# Minibinder variants against Fibrobacter GreA

The target was transcription elongation factor GreA from Fibrobacter.

Target sequence: MAKTPCTQETYDKLVERYNFLKKIERPRVVDEMEEARKQGDLSENAEYHAAKEMLAHIDLELPKLEDQISNAIIVEFDANSDTVRFGATVTAKNLATKKEVVYQLVSPEGVDPMNGKISFKSPMGAAFMGKKRGETVEVVTPRGKNKFEIVDFK

Starting binder sequence: SELEKEHEKVIKDNAEALIKYFKKLGFSEKEIRKVLDKALKLKGSDSKIREMIKFINKVVKIIKMEPTEDNKILGEELFYAMAELVN

The two are predicted to dock like this:
Amino acid sequence: MAKTPCTQETYDKLVERYNFLKKIERPRVVDEMEEARKQGDLSENAEYHAAKEMLAHIDLELPKLEDQISNAIIVEFDANSDTVRFGATVTAKNLATKKEVVYQLVSPEGVDPMNGKISFKSPMGAAFMGKKRGETVEVVTPRGKNKFEIVDFK
Amino acid sequence: SELEKEHEKVIKDNAEALIKYFKKLGFSEKEIRKVLDKALKLKGSDSKIREMIKFINKVVKIIKMEPTEDNKILGEELFYAMAELVN
Repeated sequence: MAKTPCTQETYDKLVERYNFLKKIERPRVVDEMEEARKQGDLSENAEYHAAKEMLAHIDLELPKLEDQISNAIIVEFDANSDTVRFGATVTAKNLATKKEVVYQLVSPEGVDPMNGKISFKSPMGAAFMGKKRGETVEVVTPRGKNKFEIVDFK
Repeated sequence: SELEKEHEKVIKDNAEALIKYFKKLGFSEKEIRKVLDKALKLKGSDSKIREMIKFINKVVKIIKMEPTEDNKILGEELFYAMAELVN
């Protein structure tokens, strides 16, 4: 299983969700299922079947969260780096429009393009990784090739 | 579940608009339909379903905005995020 870089914030959210499901939600759903079972006729008991479905979803999600948490590598921002690294906030100039854009390179779990957070694996994110200030990068999408100049990053 | 029903409805209600929009961005219809079909199969993962609903709603908002270069880039990044989520 490959290790996945993530921010501390993203890691903390994964752990919070895991603990909620394991320590709070799963026991609650089990109790609901037991209470519904006491009412008899399990085949026609809507409350029992709803609880059983919820429990199945929780039991599918918990191992996935465990895997994400176990494989996560928290990457600290290196303020002394002279190249774009994971977690960097990049200011880039679109050479076609002459407009500057600002994107932070994050793990898939942290993607929020409307707020400037893009995956380091997307074509744009991957093109910015490892680049120096002043470098021109080419981002290829189905629309074509877009050239950006790395203005700054922090 | 109610979340799975909402998820299916959000995808089905917006499928034609999403396909039309992403085709305008240059993605193939085959690729787009593959992502949407996989999205419908996200059953049993509430967190992924919630993220997919959020991504689709954001694309729907962008469709209504002026098609500037910046807005097209956001649409592209949202498609890649959707594709990665259903991987």

All structures and outcomes here were predicted by computation, and none was measured in an experiment.

## Trial 1: Asp70Tyr

When Asp70Tyr was introduced into helix 4 of the binder, the prediction was impaired binding. Asp70 had only grazed the target's Lys99 and Val101, and the tyrosine made equally faint contact with the target's Tyr103 and Pro113. Elsewhere, binder Arg50 gained a hydrogen bond to target His57. The change may have given up a useful negative charge near Lys99 without finding a snug place for the ring. The starting design was retained.

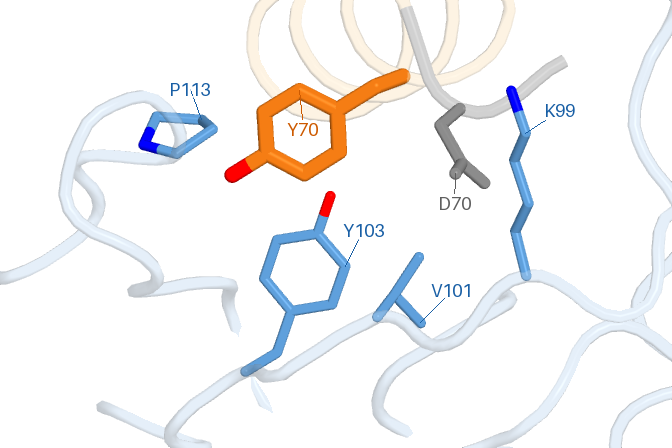
Asp70Tyr, with the old side chain in gray, the new one in orange, and target Lys99, Val101, Tyr103 and Pro113 in blue. The close-ups each come from a single predicted structure, whose polar contacts are dashed; the text follows the consensus of the predictions, so the two can differ.

## Trial 2: Leu42Ile and Glu77Leu

In the presence of Leu42Ile and Glu77Leu, modelled binding appeared diminished. Binder position 42, in a loop, had no lasting target contact with either side chain. On helix 4, Glu77 had rested against target Pro113 and Ile118 and hydrogen-bonded to Ser122. Leucine lost that bond and lay against the target's Tyr103, Ile118 and Met124.

Binder Asp70 gained a salt bridge to target Lys99 and binder Ala81 reached Pro113, while binder Ile73 left Met124. The new hydrophobic contacts brought no net benefit, although neither change could be blamed separately. Both were dropped.

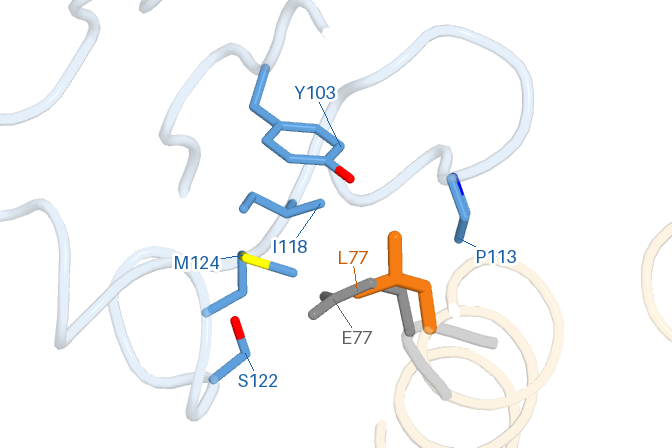
Glu77Leu among target Tyr103, Pro113, Ile118, Ser122 and Met124.

## Trial 3: Glu77Asn

The prediction for Glu77Asn was that it strengthened binding. The shorter, neutral side chain gave up the hydrogen bond to target Ser122 and only brushed Tyr103, Pro113, Ile118 and Met124. Binder Asp70 gained the salt bridge to target Lys99, while binder Ile62 and Ile73 lost contact with target Met114 and Met124, respectively.

That salt bridge had also formed in trial 2, so it was unlikely to be the whole explanation. Asparagine may have avoided the cost of burying a charge against a largely nonpolar patch, while fitting more easily than leucine. This variant became the best design so far.

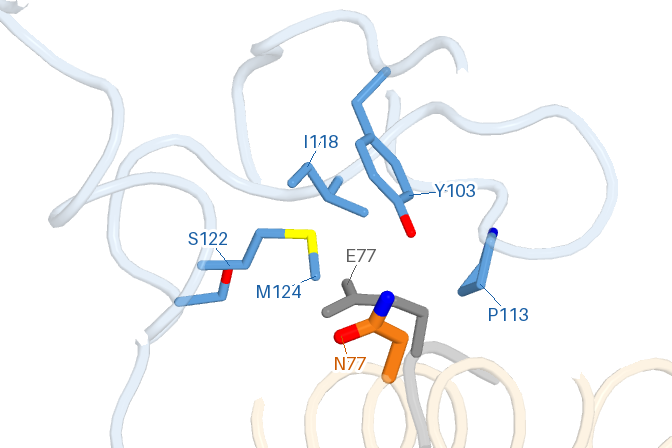
Glu77Asn among target Tyr103, Pro113, Ile118, Ser122 and Met124.

## Trial 4: Leu78Tyr

The Leu78Tyr variant lost predicted affinity. Leu78, on binder helix 4, had sat against the target loop residues Pro113 and Met114. Tyrosine kept these contacts and added a hydrogen bond to the Met114 backbone. Binder Asp46, Ile62 and Asn77 settled against target Glu61, Met114 and Pro113, respectively, and binder Lys72 moved away from the like charge of target Arg143.

These mostly favorable shifts did not explain the result. Binder Lys58 did lose its contact with Met114, so the larger ring may have competed with it for room. The change was not kept.

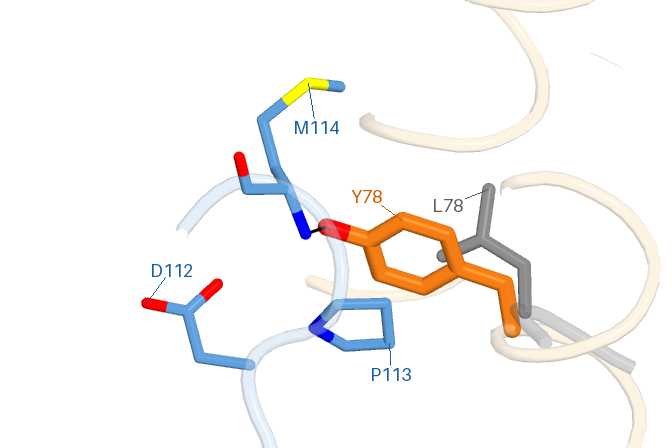
Leu78Tyr beside target Asp112, Pro113 and Met114.

## Trial 5: Leu25Tyr

For Leu25Tyr, computed binding was far lower. Leu25, on binder helix 1, had formed a backbone-to-backbone hydrogen bond with target Arg143, and the variant could not be placed reliably on the target. Tyrosine has the same backbone groups, so the effect was probably indirect, perhaps through its bulk disturbing the end of the helix. Leu25 stayed.

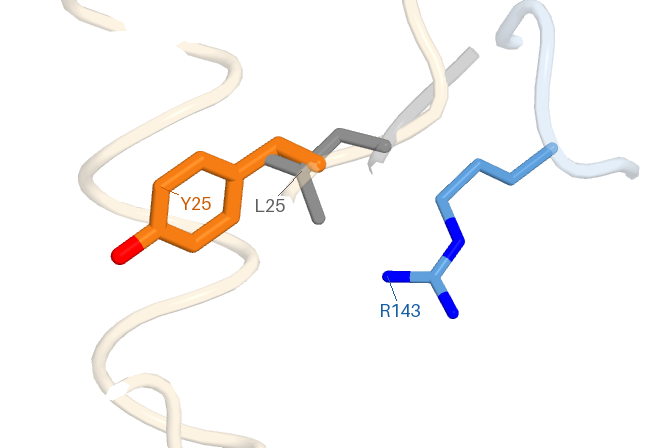
Leu25Tyr beside target Arg143.

## Trial 6: Glu84Trp

With Glu84Trp introduced, the computed verdict was a large impairment. Glu84, near the end of binder helix 4, had leaned on target Pro108 and hydrogen-bonded to Ser119. With tryptophan, no dependable bound arrangement emerged. An indole cannot accept a hydrogen bond as a carboxylate does, and it may also have been too large for the site. The change was discarded.

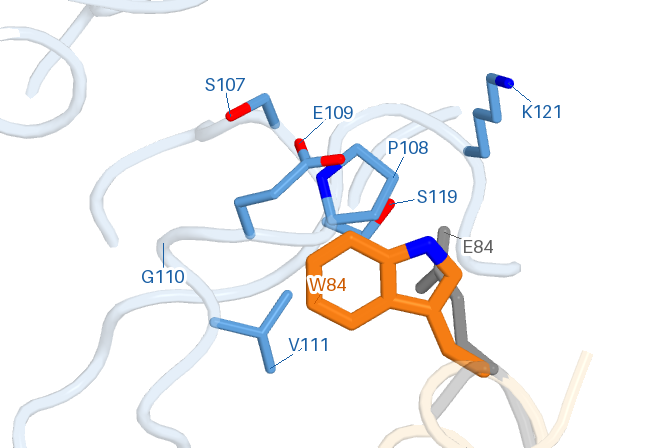
Glu84Trp, laid onto the earlier design's pose, with target residues including Pro108, Glu109, Ser119 and Lys121.

## Trial 7: Gly26Lys

With Gly26Lys present, predicted binding appeared enhanced. Gly26, in the binder loop after helix 1, had scarcely reached target Pro142, whereas lysine lay against both Pro142 and Arg143. Its long hydrocarbon stem probably supplied contact surface that glycine lacked, enough to offset a positive charge near arginine. The improvement came despite the loss of a backbone hydrogen bond from binder Gly44 to target Lys64. Gly26Lys joined Glu77Asn in the best design so far.

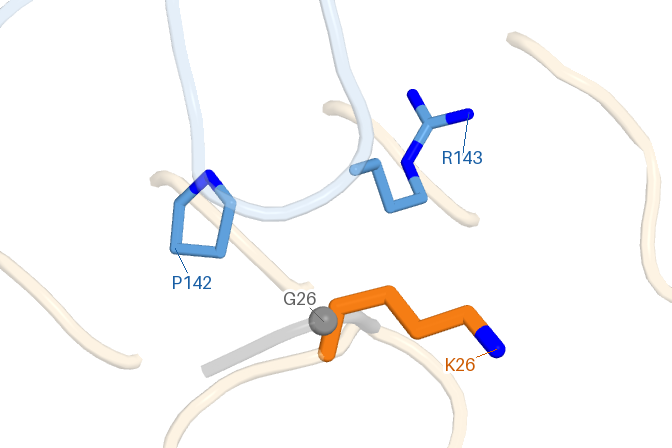
Gly26Lys beside target Pro142 and Arg143.

## Trial 8: Ser45Asp

The Ser45Asp variant kept about the same predicted affinity. Ser45, in the binder loop before helix 3, had touched Glu61 on a target helix. Aspartate placed a negative charge close to that glutamate. The repulsion apparently cost little, perhaps because water screened it or the loop could adjust. The change was not carried forward.

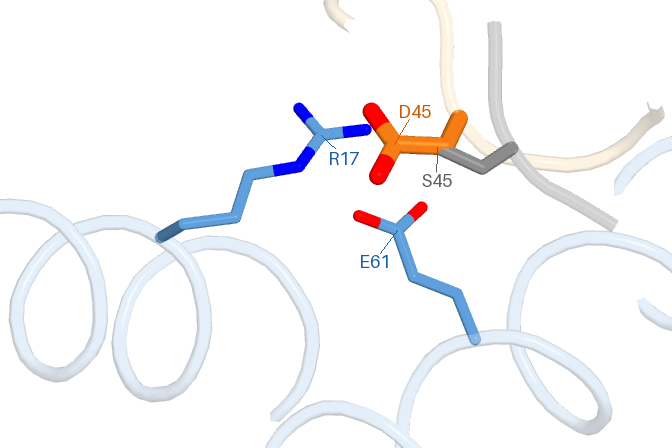
Ser45Asp with target Arg17 and Glu61.

## Trial 9: Phe27Trp and Glu76Asn

For Phe27Trp with Glu76Asn, expected binding was much lower. The binder's loop residue Phe27 had rested on target Pro142. Glu76, on helix 4, had lain against target Thr141 and Arg143, with a hydrogen bond to the former and a salt bridge to the latter. The variant had no well-defined position on the target.

Asparagine lacks the charge for that salt bridge, and tryptophan may have overfilled the space beside Pro142. Either could have been responsible, and neither was kept.

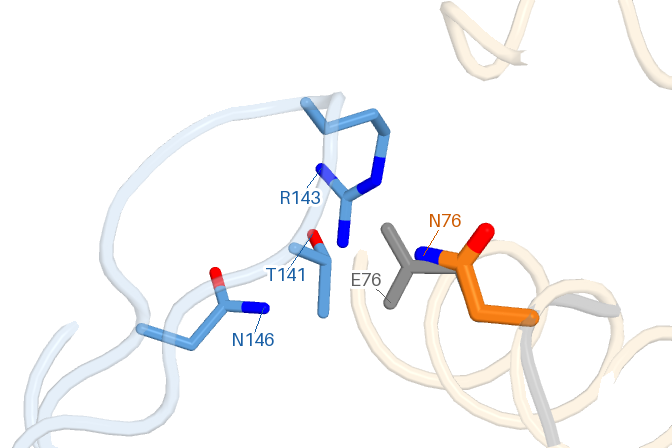
Glu76Asn, laid onto the earlier design's pose, with target Thr141, Arg143 and Asn146.

## Trial 10: Phe27Ser

When Phe27Ser was introduced, the prediction was severely impaired binding. The change removed the binder ring that had covered target Pro142, and the complex could no longer be modelled with confidence. Aromatic rings pair well with proline, and a small polar serine offers little of that surface. Phe27 may also have braced its own loop. It remained in place.

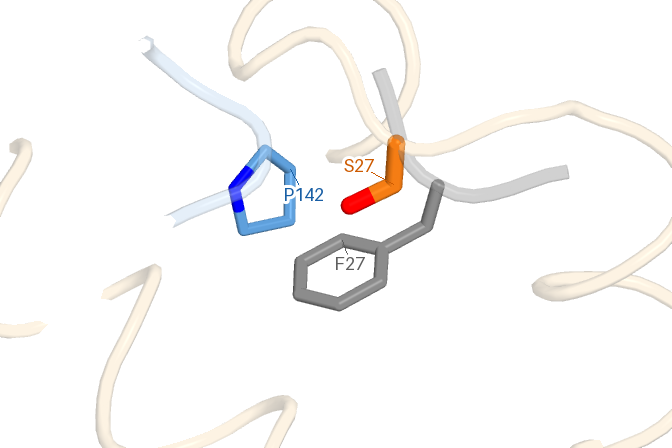
Phe27Ser beside target Pro142.

## Trial 11: Phe27Asp and Glu69Lys

In the presence of Phe27Asp and Glu69Lys, modelled binding appeared greatly diminished. Aspartate replaced the ring at target Pro142 with a small charged group. Glu69, early in binder helix 4, had contacted target Thr97 and formed a salt bridge with Arg143, which lysine would tend to repel. No trustworthy complex resulted. Since losing the ring had been very costly by itself in trial 10, the share due to the charge reversal was unclear. Both changes were dropped.

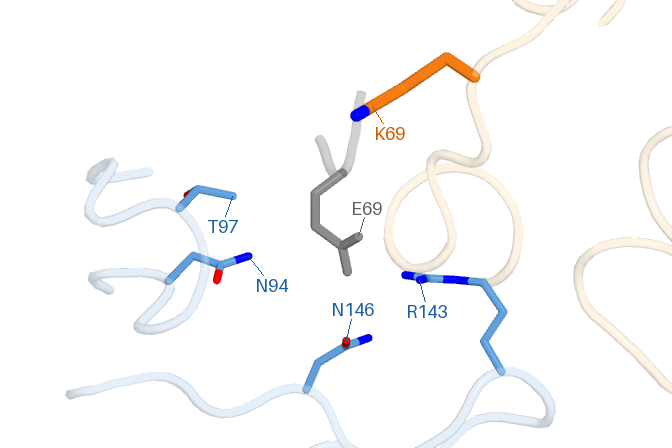
Glu69Lys, laid onto the earlier design's pose, with target Asn94, Thr97, Arg143 and Asn146.

## Trial 12: Lys26Tyr and Asn77Arg

Lys26Tyr and Asn77Arg together were predicted to weaken binding sharply. Binder Lys26 had lain along target Pro142 and Arg143, and binder Asn77 had been touching target Pro113. After the changes, the binder's placement was uncertain. Arginine may have been too long and too charged for the nonpolar patch facing position 77, or the rigid tyrosine may have fitted the loop poorly. The trial did not separate these possibilities, and Lys26 and Asn77 stayed.

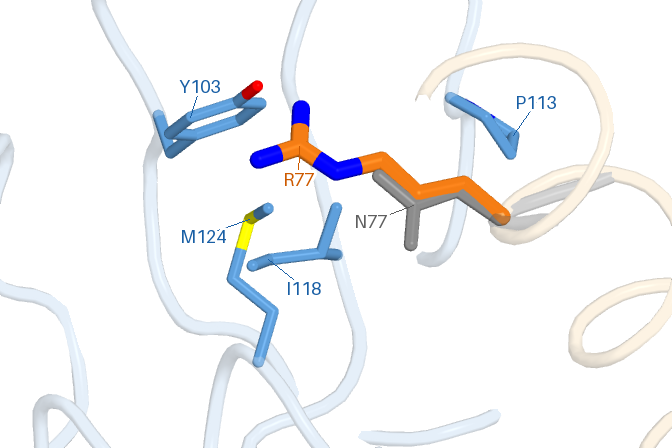
Asn77Arg, laid onto the earlier design's pose, with target Tyr103, Pro113, Ile118 and Met124.

## Trial 13: Glu84Tyr

The Glu84Tyr variant lost a great deal of predicted affinity. The glutamate's contact with target Pro108 and its hydrogen bond to Ser119 disappeared, and tyrosine found no consistent partner on the target. Together with Glu84Trp, this suggested that the end of helix 4 was better served by a flexible hydrogen-bond acceptor than by a bulky ring. Glu84 was retained.

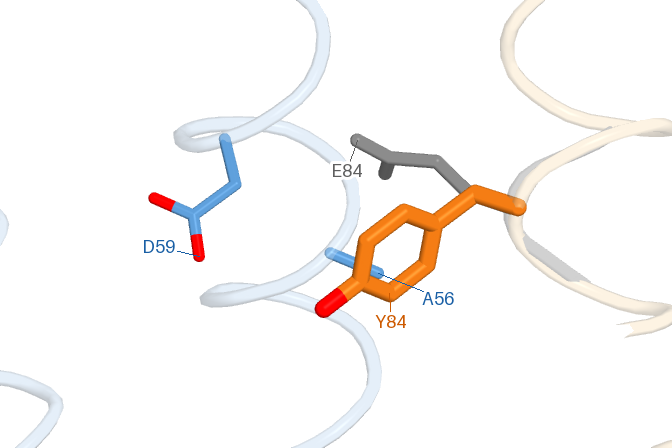
Glu84Tyr, with the old binder laid onto the new pose, and target Ala56 and Asp59.

## Trial 14: Lys58Asp and Leu78Tyr

For Lys58Asp with Leu78Tyr, computed binding was higher. On binder helix 3, Asp58 preserved the lysine's contact with target Met114, although it sat near the like charge of Asp112. On helix 4, Leu78 had been touching target Pro113, and tyrosine covered both Pro113 and Met114 and hydrogen-bonded to the Met114 backbone. Other shifts looked unfavorable: binder Asp46 and Arg50 approached like charges on target Glu61 and Arg17, and binder Ala81 left Pro113.

Leu78Tyr had formed the same hydrogen bond in trial 4 and fared worse, so shortening residue 58 may have made room for the ring. However, Lys58Asp was never tried alone, and the earlier background lacked Lys26, so the credit belonged to the pair. Both entered the best design so far.

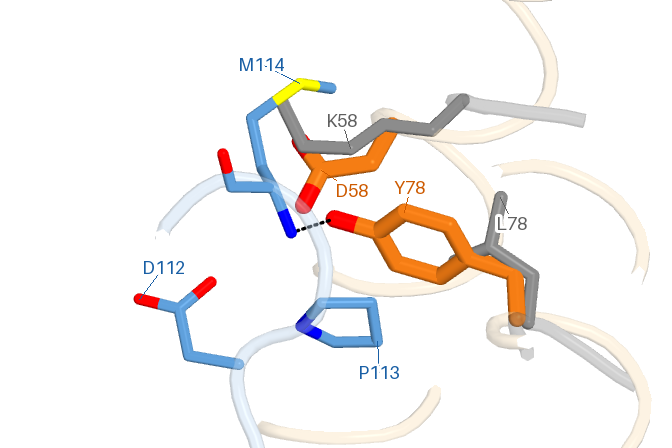
Leu78Tyr and Lys58Asp beside target Asp112, Pro113 and Met114.

## Trial 15: Glu2Lys and Phe55Tyr

With Glu2Lys and Phe55Tyr introduced, the predicted verdict was essentially unchanged binding. Position 2, on binder helix 1, made no persistent target contact before or after. On helix 3, Phe55 had skimmed target Val111 and Pro113, and tyrosine formed a hydrogen bond to the Val111 backbone. That bond may only have repaid the cost of taking its partners out of water. Neither change was kept.

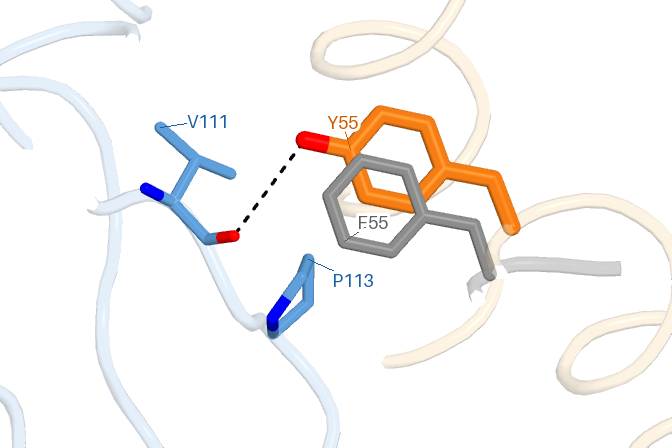
Phe55Tyr beside target Val111 and Pro113.

## Gly26Lys, Lys58Asp, Glu77Asn and Leu78Tyr combined

The best design overall came from trial 14 and carried these four changes. It was predicted to bind far better than the starting design, and its interface was modelled with confidence.

Final binder sequence: SELEKEHEKVIKDNAEALIKYFKKLKFSEKEIRKVLDKALKLKGSDSKIREMIKFINDVVKIIKMEPTEDNKILGENYFYAMAELVN

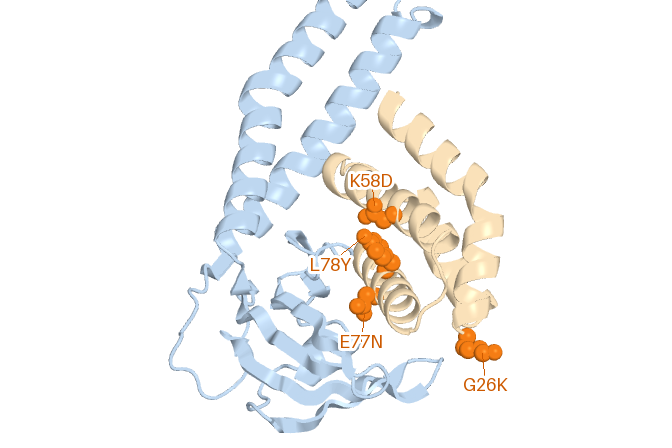
The final complex, with the target in pale blue, the binder in pale orange and the side chains that differ from the start as orange spheres.

## What the predictions favored against GreA

Around the target's Thr141, Pro142 and Arg143, the predictions favored a binder with leucine at 25, a long flexible lysine at 26 and phenylalanine at 27. Binder Glu69 and Glu76 supplied salt bridges to Arg143, although neither was changed in isolation.

At the target's Pro113 and Met114, the favored design offered nonpolar surface from Ile62 and Leu74, along with a tyrosine at 78 that bonded to the target backbone and helped only in company with the short Asp58. Position 77 did best with a small, neutral asparagine. Farther along helix 4, binder Tyr80 covered target Pro123, and glutamate at 84 suited the target's Pro108 and Ser119.

The predictions argued against tyrosine at binder positions 25 and 70, large rings at 84, and a small polar residue at 27. Paired changes that removed the acid at 69 or 76, or put leucine or arginine at 77, also fared poorly. An added hydrogen bond did not by itself ensure better predicted binding, and nearby like charges were tolerated at binder positions 45 and 58.